# Substitutions in a nanobody against an Oikopleura dioica RING-type E3 ubiquitin transferase

The nanobody covers a mostly helical surface of a RING-type E3 ubiquitin transferase from Oikopleura dioica, where leucine and isoleucine side chains lie alongside glutamates and a short loop. All structures and binding outcomes here are computed predictions, not assay results.

Target sequence: MPNIFDQLHKEGKQLFEAKKYHQARQSFSEALLLSPDDPSMFCCGKILCSMNQANMGQALSDAEEFVGLCPNDFNAHHYLGLVHMSLDNHEDALNALATANRLKLAQDKSYAEFPSEDDDVFV

Starting nanobody: QVQLQESGGGLVQAGGSLRLSCAASGRTSSIEAMGWFRQAPGKEREFVAAVIVSSGNTYNADSVKGRFTISRDNAKNTVSLQMNSLKPEDTAVYYCAATAEGPVRYSEYTYWGQGTQVTVSS

A model of the two together, with the target as the first chain:
């Protein structure tokens, strides 16, 4: 049986694809209140709903929530940057996007520094 | 900021019933959802049931649907879990949880109780 969070995400995404953005956002918001282990997919959904409704004040609040819940997730800063760009807050957008890029590069560098022990490394 | 006190755990035979209760104190006006998680020995903590304060909507894990009922007493800031048709696999420590608006703008925080043991014997 899929867990409750997989079901809630699927339902919210279906509402989003049907362009029922208010209902989709409410579904994602309620899922977050249930303390999911991985809140990022619901946070992304909320931001996209708010942006598609052109409610940019709410979109900014939703993006700030994502950063608060997941400060080291590059997606949180990426979405914050997109929201600021849509608001013509160019300095804030550049700062958020730079943070997102730094976090993405740190993640990629971490993978490159720990190759599989099965790989023959000529040091 | 929010304190949670569970009660009602214990030992019961399979097929029996128990009612868990959880009382919230502190910044209770900031609570947006209350519910229950459980953790059996050697397993990860899992969601059981919750109620959303603003909508009254309830959510249940599939494993407990039709057997467990969550309810909330708004006046007392308590949430209860009525557990019917209990099975040995329901044996776990049950944790009350509350998700509340945090002290800074646009923050959320989940508060946890200390847990109450539920043991279902065959």
């Amino acid at each position: 049986m899929p867990n409750i969070f997989d079901q809630l995400h699927k339902e919210g995404k279906q509402l989003f694809e049907a362009k029922k953005y208010h209902q989709a956002r409410q579904s994602f918001s309620e899922a977050l209140l249930l303390s999911p282990d991985d809140p990022s997919m619901f946070c992304c959904g909320k931001i996209l709903c708010s942006m598609n409704q052109a409610n940019m004040g709410q979109a900014l609040s939703d993006a700030e929530e994502f950063v608060g819940l997941c400060p080291n997730d590059f997606n949180a800063h990426h979405y914050l940057g997109l929201v600021h760009m849509s608001l013509d807050n160019h300095e804030d957008a550049l700062n958020a996007l730079a943070t997102a890029n730094r976090l993405k590069l740190a993640q990629d560098k971490s993978y490159a520094e720990f190759p599989s022990e099965d790989d023959d490394v000529f040091v | 900021q929010v304190q949670l006190q569970e009660s009602g755990g214990g030992l019961v035979q399979a097929g029996g019933s128990l009612r868990l209760s959880c009382a919230a104190s502190g910044r209770t006006s900031s609570i947006e959802a209350m519910g229950w998680f459980r953790q059996a020995p050697g397993k990860e903590r899992e969601f059981v049931a919750a109620v959303i304060v603003s909508s009254g909507n309830t959510y249940n894990a599939d494993s407990v649907k039709g057997r467990f009922t969550i309810s909330r007493d708004n006046a007392k800031n308590t949430v209860s879990l009525q557990m019917n048709s209990l099975k040995p696999e329901d044996t776990a420590v049950y944790y009350c949880a509350a998700t509340a608006e945090g002290p800074v703008r646009y923050s959320e925080y989940t508060y946890w109780g200390q847990g109450t043991q539920v043991t279902v014997s065959s």

Numbering is sequential along each chain rather than by an antibody scheme, and residues belong to the binder unless assigned to the target. Each mutant is compared with its parent sequence, the best design up to that point.

## Valine 104 to leucine

Valine 104 in CDR3 is changed to leucine, and the predicted result is impaired binding. Val104 has no steady contact with the target, so the contacts do not explain why the mutant cannot be placed reliably. The substitution is dropped.

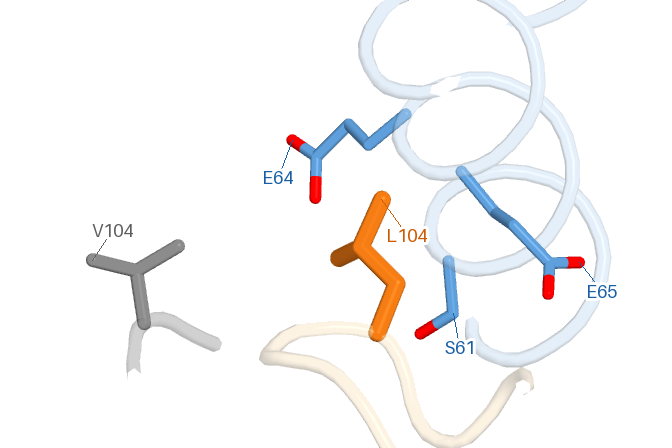
Valine 104 to leucine, overlaid on the parent pose, with the old side chain gray, the new one orange, and target Ser61, Glu64 and Glu65 blue. Each close-up shows one of several predicted models, with close polar atoms joined by dashes; the text follows the consensus of the predictions, so the two can differ.

## Tyrosine 106 to lysine and threonine 110 to histidine

Introducing tyrosine 106 to lysine and threonine 110 to histidine in CDR3 is expected to lower binding. In the parent, Tyr106 hydrogen-bonds to target Ser61 and rests against target Ser61 and Glu64, while Thr110 hydrogen-bonds to target Ser35. The mutant has no dependable binding mode, possibly through disruption at either site, and is discarded.

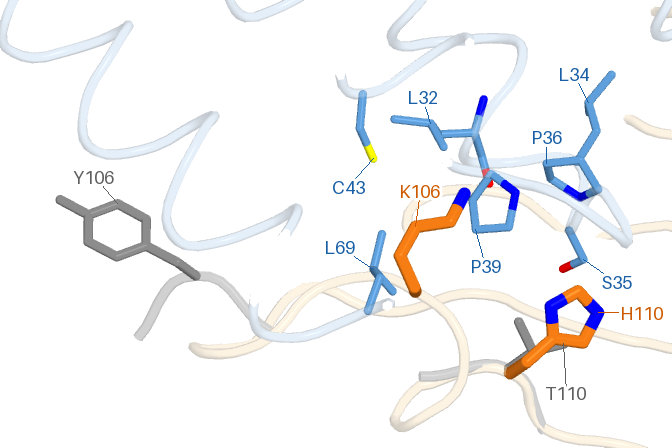
Tyrosine 106 to lysine and threonine 110 to histidine, overlaid on the parent pose, with target Leu32, Ser35 and Leu69.

## Alanine 50 to threonine and tyrosine 106 to phenylalanine

Alanine 50 to threonine with tyrosine 106 to phenylalanine is predicted to weaken binding. Ala50 in CDR2 grazes target Leu34, where a branched side chain may crowd, and phenylalanine lacks the hydroxyl for a hydrogen bond to target Ser61. The mutant's placement is uncertain, the two effects cannot be separated, and neither change is kept.

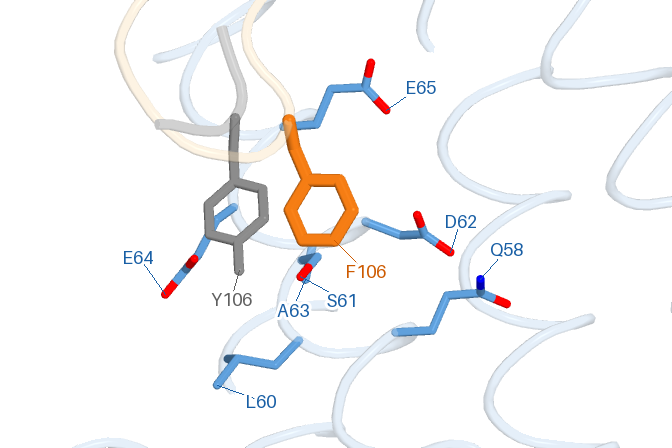
Tyrosine 106 to phenylalanine, overlaid on the parent pose, with target Ser61, Glu64 and Glu65.

## Tyrosine 106 to valine

Our model suggests that tyrosine 106 to valine hinders recognition of the target. No reliable complex emerges. Valine is probably too short to reach target Ser61 and Glu64 as the tyrosine does. The starting design remains the parent sequence.

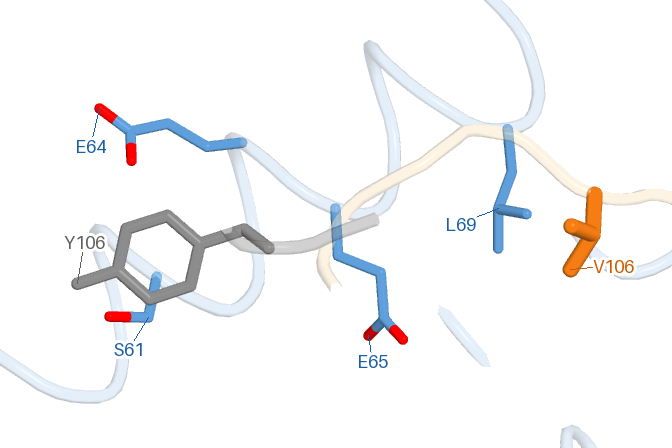
Tyrosine 106 to valine, overlaid on the parent pose, with target Ser61, Glu64, Glu65 and Leu69.

## Serine 55 to asparagine, glutamate 101 to arginine, valine 104 to leucine and glutamate 108 to leucine

The binder takes serine 55 to asparagine, glutamate 101 to arginine, valine 104 to leucine and glutamate 108 to leucine, and a large enhancement of predicted binding follows. In CDR3, Glu108 sits near the likewise negative target Glu65, whereas Leu108 lies against target Leu33 and Leu69. Arg101 brushes target Glu65, where Glu101 has no lasting contact. Asn55 in CDR2 preserves the hydrogen bond to target Glu30, Leu104 remains unengaged, and framework Asp62 loses its packing against target Met1.

Relief of charge repulsion and new hydrophobic packing are plausible causes, although no substitution can be credited alone. All four enter the parent sequence.

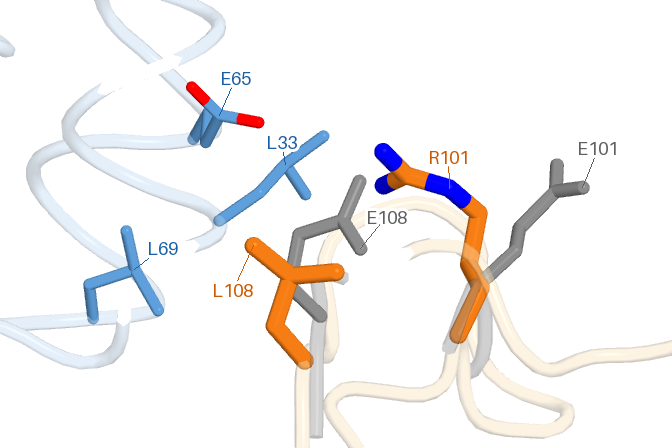
Glutamate 108 to leucine and glutamate 101 to arginine, with target Leu33, Glu65 and Leu69.

## Tyrosine 59 to tryptophan

Introducing tyrosine 59 to tryptophan in CDR2 is expected to leave binding about the same. Both rings contact target Leu8 and Leu34 and hydrogen-bond to target Glu30, which may explain their equivalence. Tryptophan trades packing against target Glu30 for target Ile4, and binder Asp62 again meets target Met1. Tyr59 is retained.

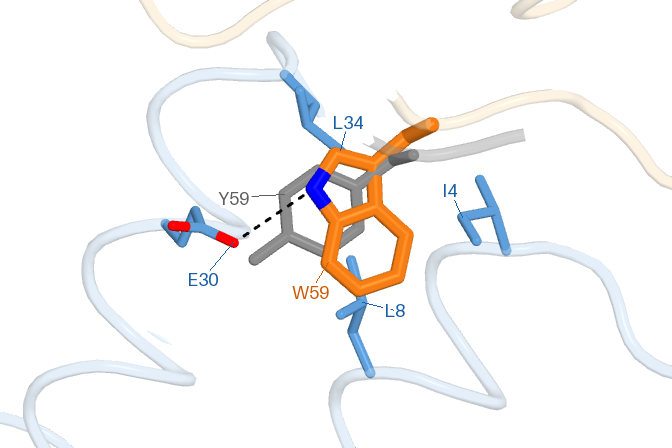
Tyrosine 59 to tryptophan, with target Ile4, Leu8, Glu30 and Leu34.

## Tyrosine 109 to lysine

Tyrosine 109 to lysine in CDR3 is predicted to strengthen binding. Neither residue touches the target consistently, so direct contacts do not account for the gain. Added positive charge may suit this acidic target at a distance. Lys109 is carried forward.

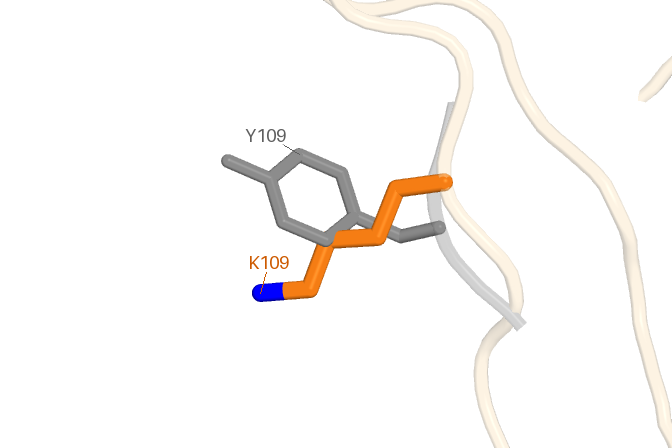
Tyrosine 109 to lysine, with no target residue near enough to be drawn.

## Tyrosine 106 to phenylalanine

Our model suggests that tyrosine 106 to phenylalanine has little effect on recognition. In the current parent, Tyr106 lies against target Glu64 and Glu65 without its original hydrogen bond. Phe106 keeps this packing and adds target Ser61, so the hydroxyl appears dispensable in this background. The parent sequence is unchanged.

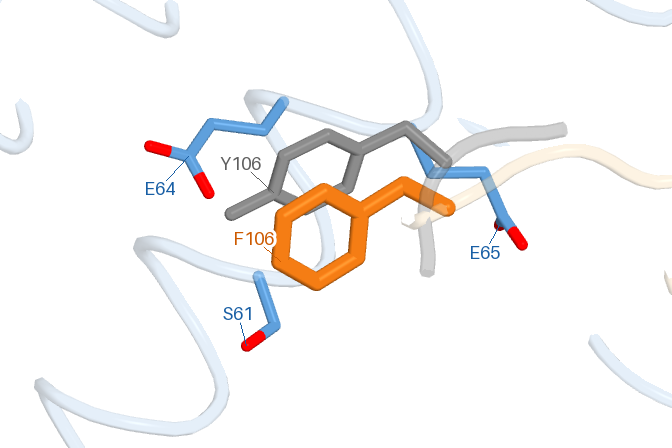
Tyrosine 106 to phenylalanine, with target Ser61, Glu64 and Glu65.

## Arginine 105 to leucine and threonine 110 to tyrosine

CDR3 is changed by arginine 105 to leucine and threonine 110 to tyrosine, and the computed result is enhanced binding. Thr110 touches and hydrogen-bonds to target Ser35. The longer Tyr110 still touches that serine, but also reaches target Leu69 and hydrogen-bonds to the backbone of target Leu32. Leu105 gives up the arginine's salt bridge to target Glu64 and finds no steady partner.

In the framework, Arg45 gains a salt bridge to target Asp37, and Trp112 settles against target Ser35. Fuller coverage of this target loop plausibly outweighs the lost salt bridge, though neither substitution is tested alone. Both are kept.

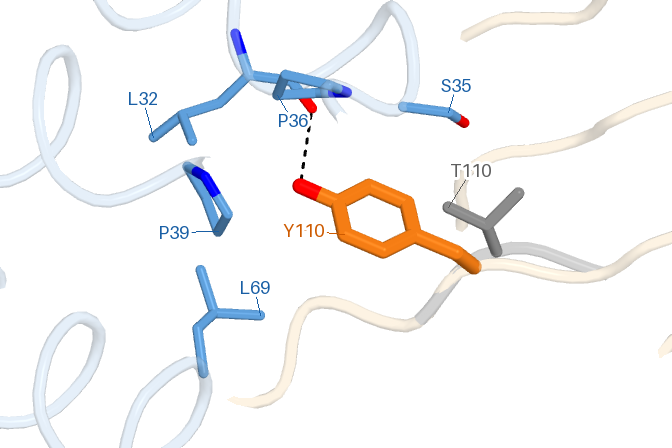
Threonine 110 to tyrosine, with target Leu32, Ser35, Pro36, Pro39 and Leu69.

## Tyrosine 59 to valine

Introducing tyrosine 59 to valine is expected to lower binding sharply. Tyr59 covers target Leu8 and Leu34 while hydrogen-bonding to target Glu30. Valine has neither the reach nor the polar group, which may be why the mutant finds no well-defined position. Tyr59 stays.

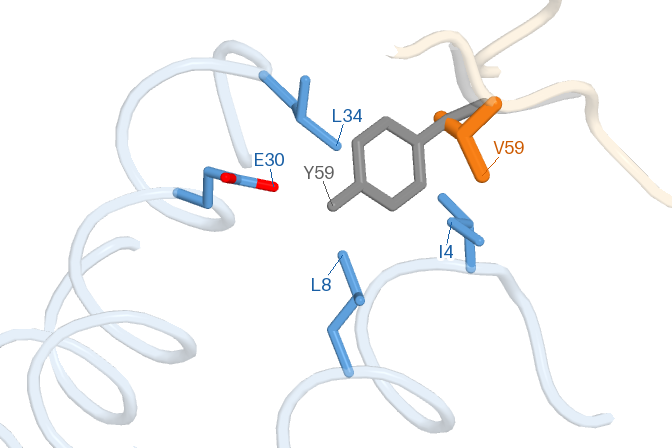
Tyrosine 59 to valine, overlaid on the parent pose, with target Ile4, Leu8, Glu30 and Leu34.

## Asparagine 55 to histidine, asparagine 57 to alanine, alanine 97 to glutamine and tyrosine 110 to histidine

Together, asparagine 55 to histidine, asparagine 57 to alanine, alanine 97 to glutamine and tyrosine 110 to histidine are predicted to weaken binding. In CDR2, His55 keeps the hydrogen bond to target Glu30, and Ala57 loses only a marginal contact with it. In CDR3, Gln97 meets target Ser35 more fully than alanine does. His110 retains target Ser35 but loses target Leu32 and Leu69, and binder Trp112 parts from the serine. These last losses are the likeliest cause, and the set is discarded.

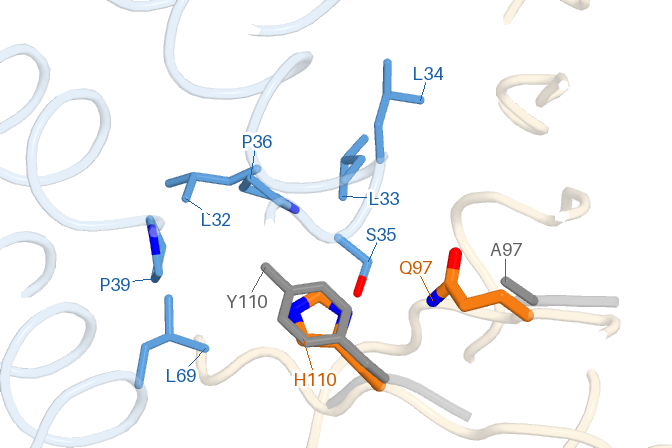
Tyrosine 110 to histidine and alanine 97 to glutamine, with target Leu32, Ser35 and Leu69.

## Tyrosine 59 to leucine, leucine 105 to methionine, tyrosine 106 to proline and tyrosine 110 to phenylalanine

Our model suggests that combining tyrosine 59 to leucine, leucine 105 to methionine, tyrosine 106 to proline and tyrosine 110 to phenylalanine greatly hinders recognition. The mutant cannot be positioned with confidence. Leu105 has no steady contact to lose, but the new side chains at 59 and 110 cannot hydrogen-bond to target Glu30 and Leu32. Proline removes the aromatic ring beside target Ser61 and may distort CDR3. Any of these could contribute, and none is kept.

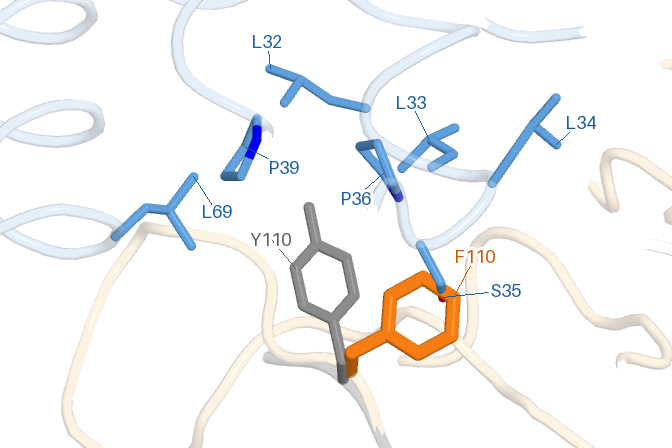
Tyrosine 110 to phenylalanine, overlaid on the parent pose, with target Leu32, Ser35 and Leu69.

## Tyrosine 106 to histidine and tyrosine 110 to asparagine

The binder takes tyrosine 106 to histidine and tyrosine 110 to asparagine, and a large impairment of predicted binding follows. His106 stays against target Ser61 and adds a hydrogen bond to it. Asn110 keeps target Ser35 but loses target Leu32 and Leu69, while Asn55 no longer bonds to target Glu30. This points to the shorter residue at 110, without isolating it. The parent sequence stands.

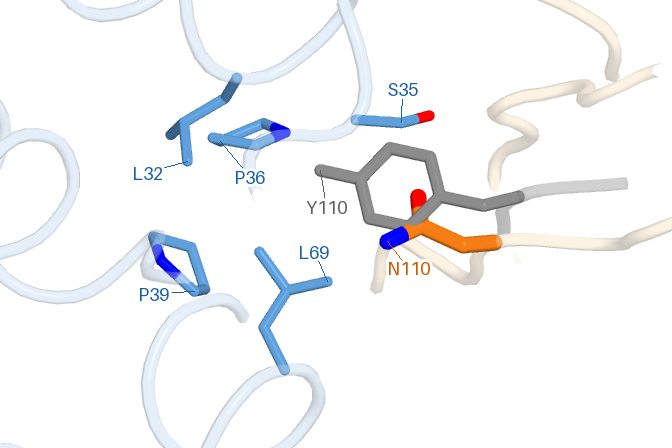
Tyrosine 110 to asparagine, with target Leu32, Ser35 and Leu69.

## Asparagine 55 to histidine

Introducing asparagine 55 to histidine alone is expected to leave binding essentially intact. Histidine, like asparagine and serine, hydrogen-bonds to target Glu30, suggesting that several polar side chains can serve here. Asn55 is retained.

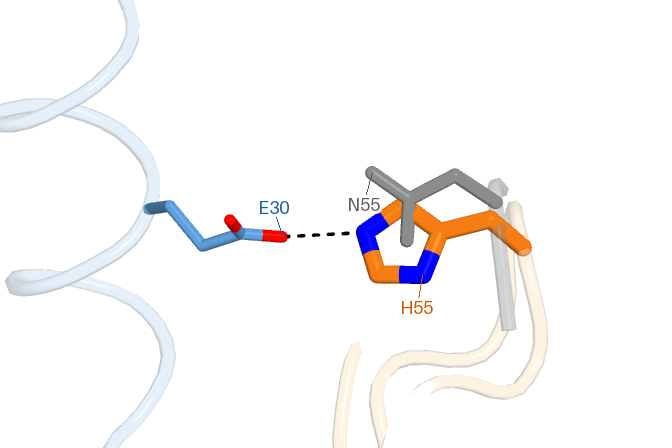
Asparagine 55 to histidine, with target Glu30.

## Alanine 33 to phenylalanine

Alanine 33 to phenylalanine in CDR1 is predicted to weaken binding severely. The methyl group of binder Ala33 already rests against target Leu33, probably leaving no room for a ring. The mutant yields no trustworthy complex and is dropped.

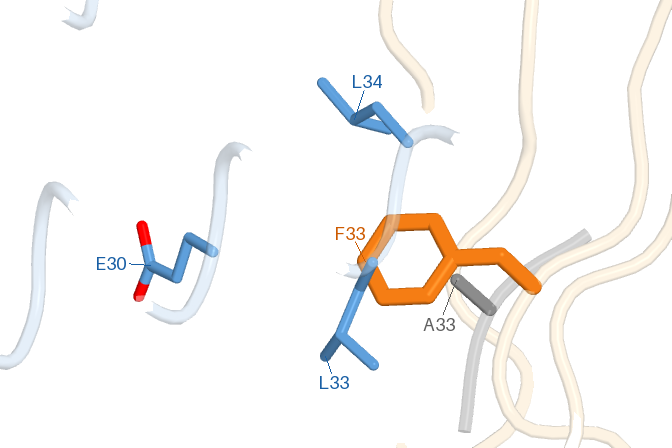
Alanine 33 to phenylalanine, overlaid on the parent pose, with target Glu30, Leu33 and Leu34.

## The resulting design and the target's preferences

The best design carries Asn55, Arg101, Leu104, Leu105, Leu108, Lys109 and Tyr110. It has a confidently modelled interface and is predicted to bind far better than the starting nanobody.

Final sequence: QVQLQESGGGLVQAGGSLRLSCAASGRTSSIEAMGWFRQAPGKEREFVAAVIVSNGNTYNADSVKGRFTISRDNAKNTVSLQMNSLKPEDTAVYYCAATARGPLLYSLKYYWGQGTQVTVSS

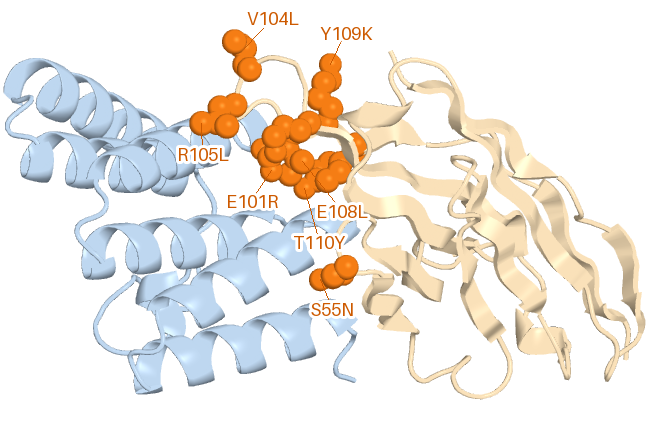
The final complex, with the target pale blue, the binder pale orange and side chains that differ from the start as orange spheres.

The predictions favor a binder that covers the target's hydrophobic residues while bonding to adjacent polar groups. Position 59 suits an aromatic hydrogen-bond donor, tyrosine or tryptophan, spanning target Leu8, Leu34 and Glu30. Position 110 appears to suit tyrosine, which reaches target Leu69 and the backbone of target Leu32. Target Leu33 is surrounded by binder Glu32, Ile52, Thr99 and a small Ala33, while position 55 offers a polar partner to target Glu30. Framework Phe37, Phe47, Trp112 and Arg45 extend the interface.

Less negative charge in CDR3 also seems favored. In the final model, Arg101 forms a salt bridge with target Glu65, although Leu108 no longer shows its earlier packing. Position 106 tolerates tyrosine or phenylalanine in the remodelled loop. The predictions argue against acidic residues near target Glu65, bulk at binder position 33, aliphatic residues at 59, and replacements at 110 that lack the reach or hydroxyl of tyrosine.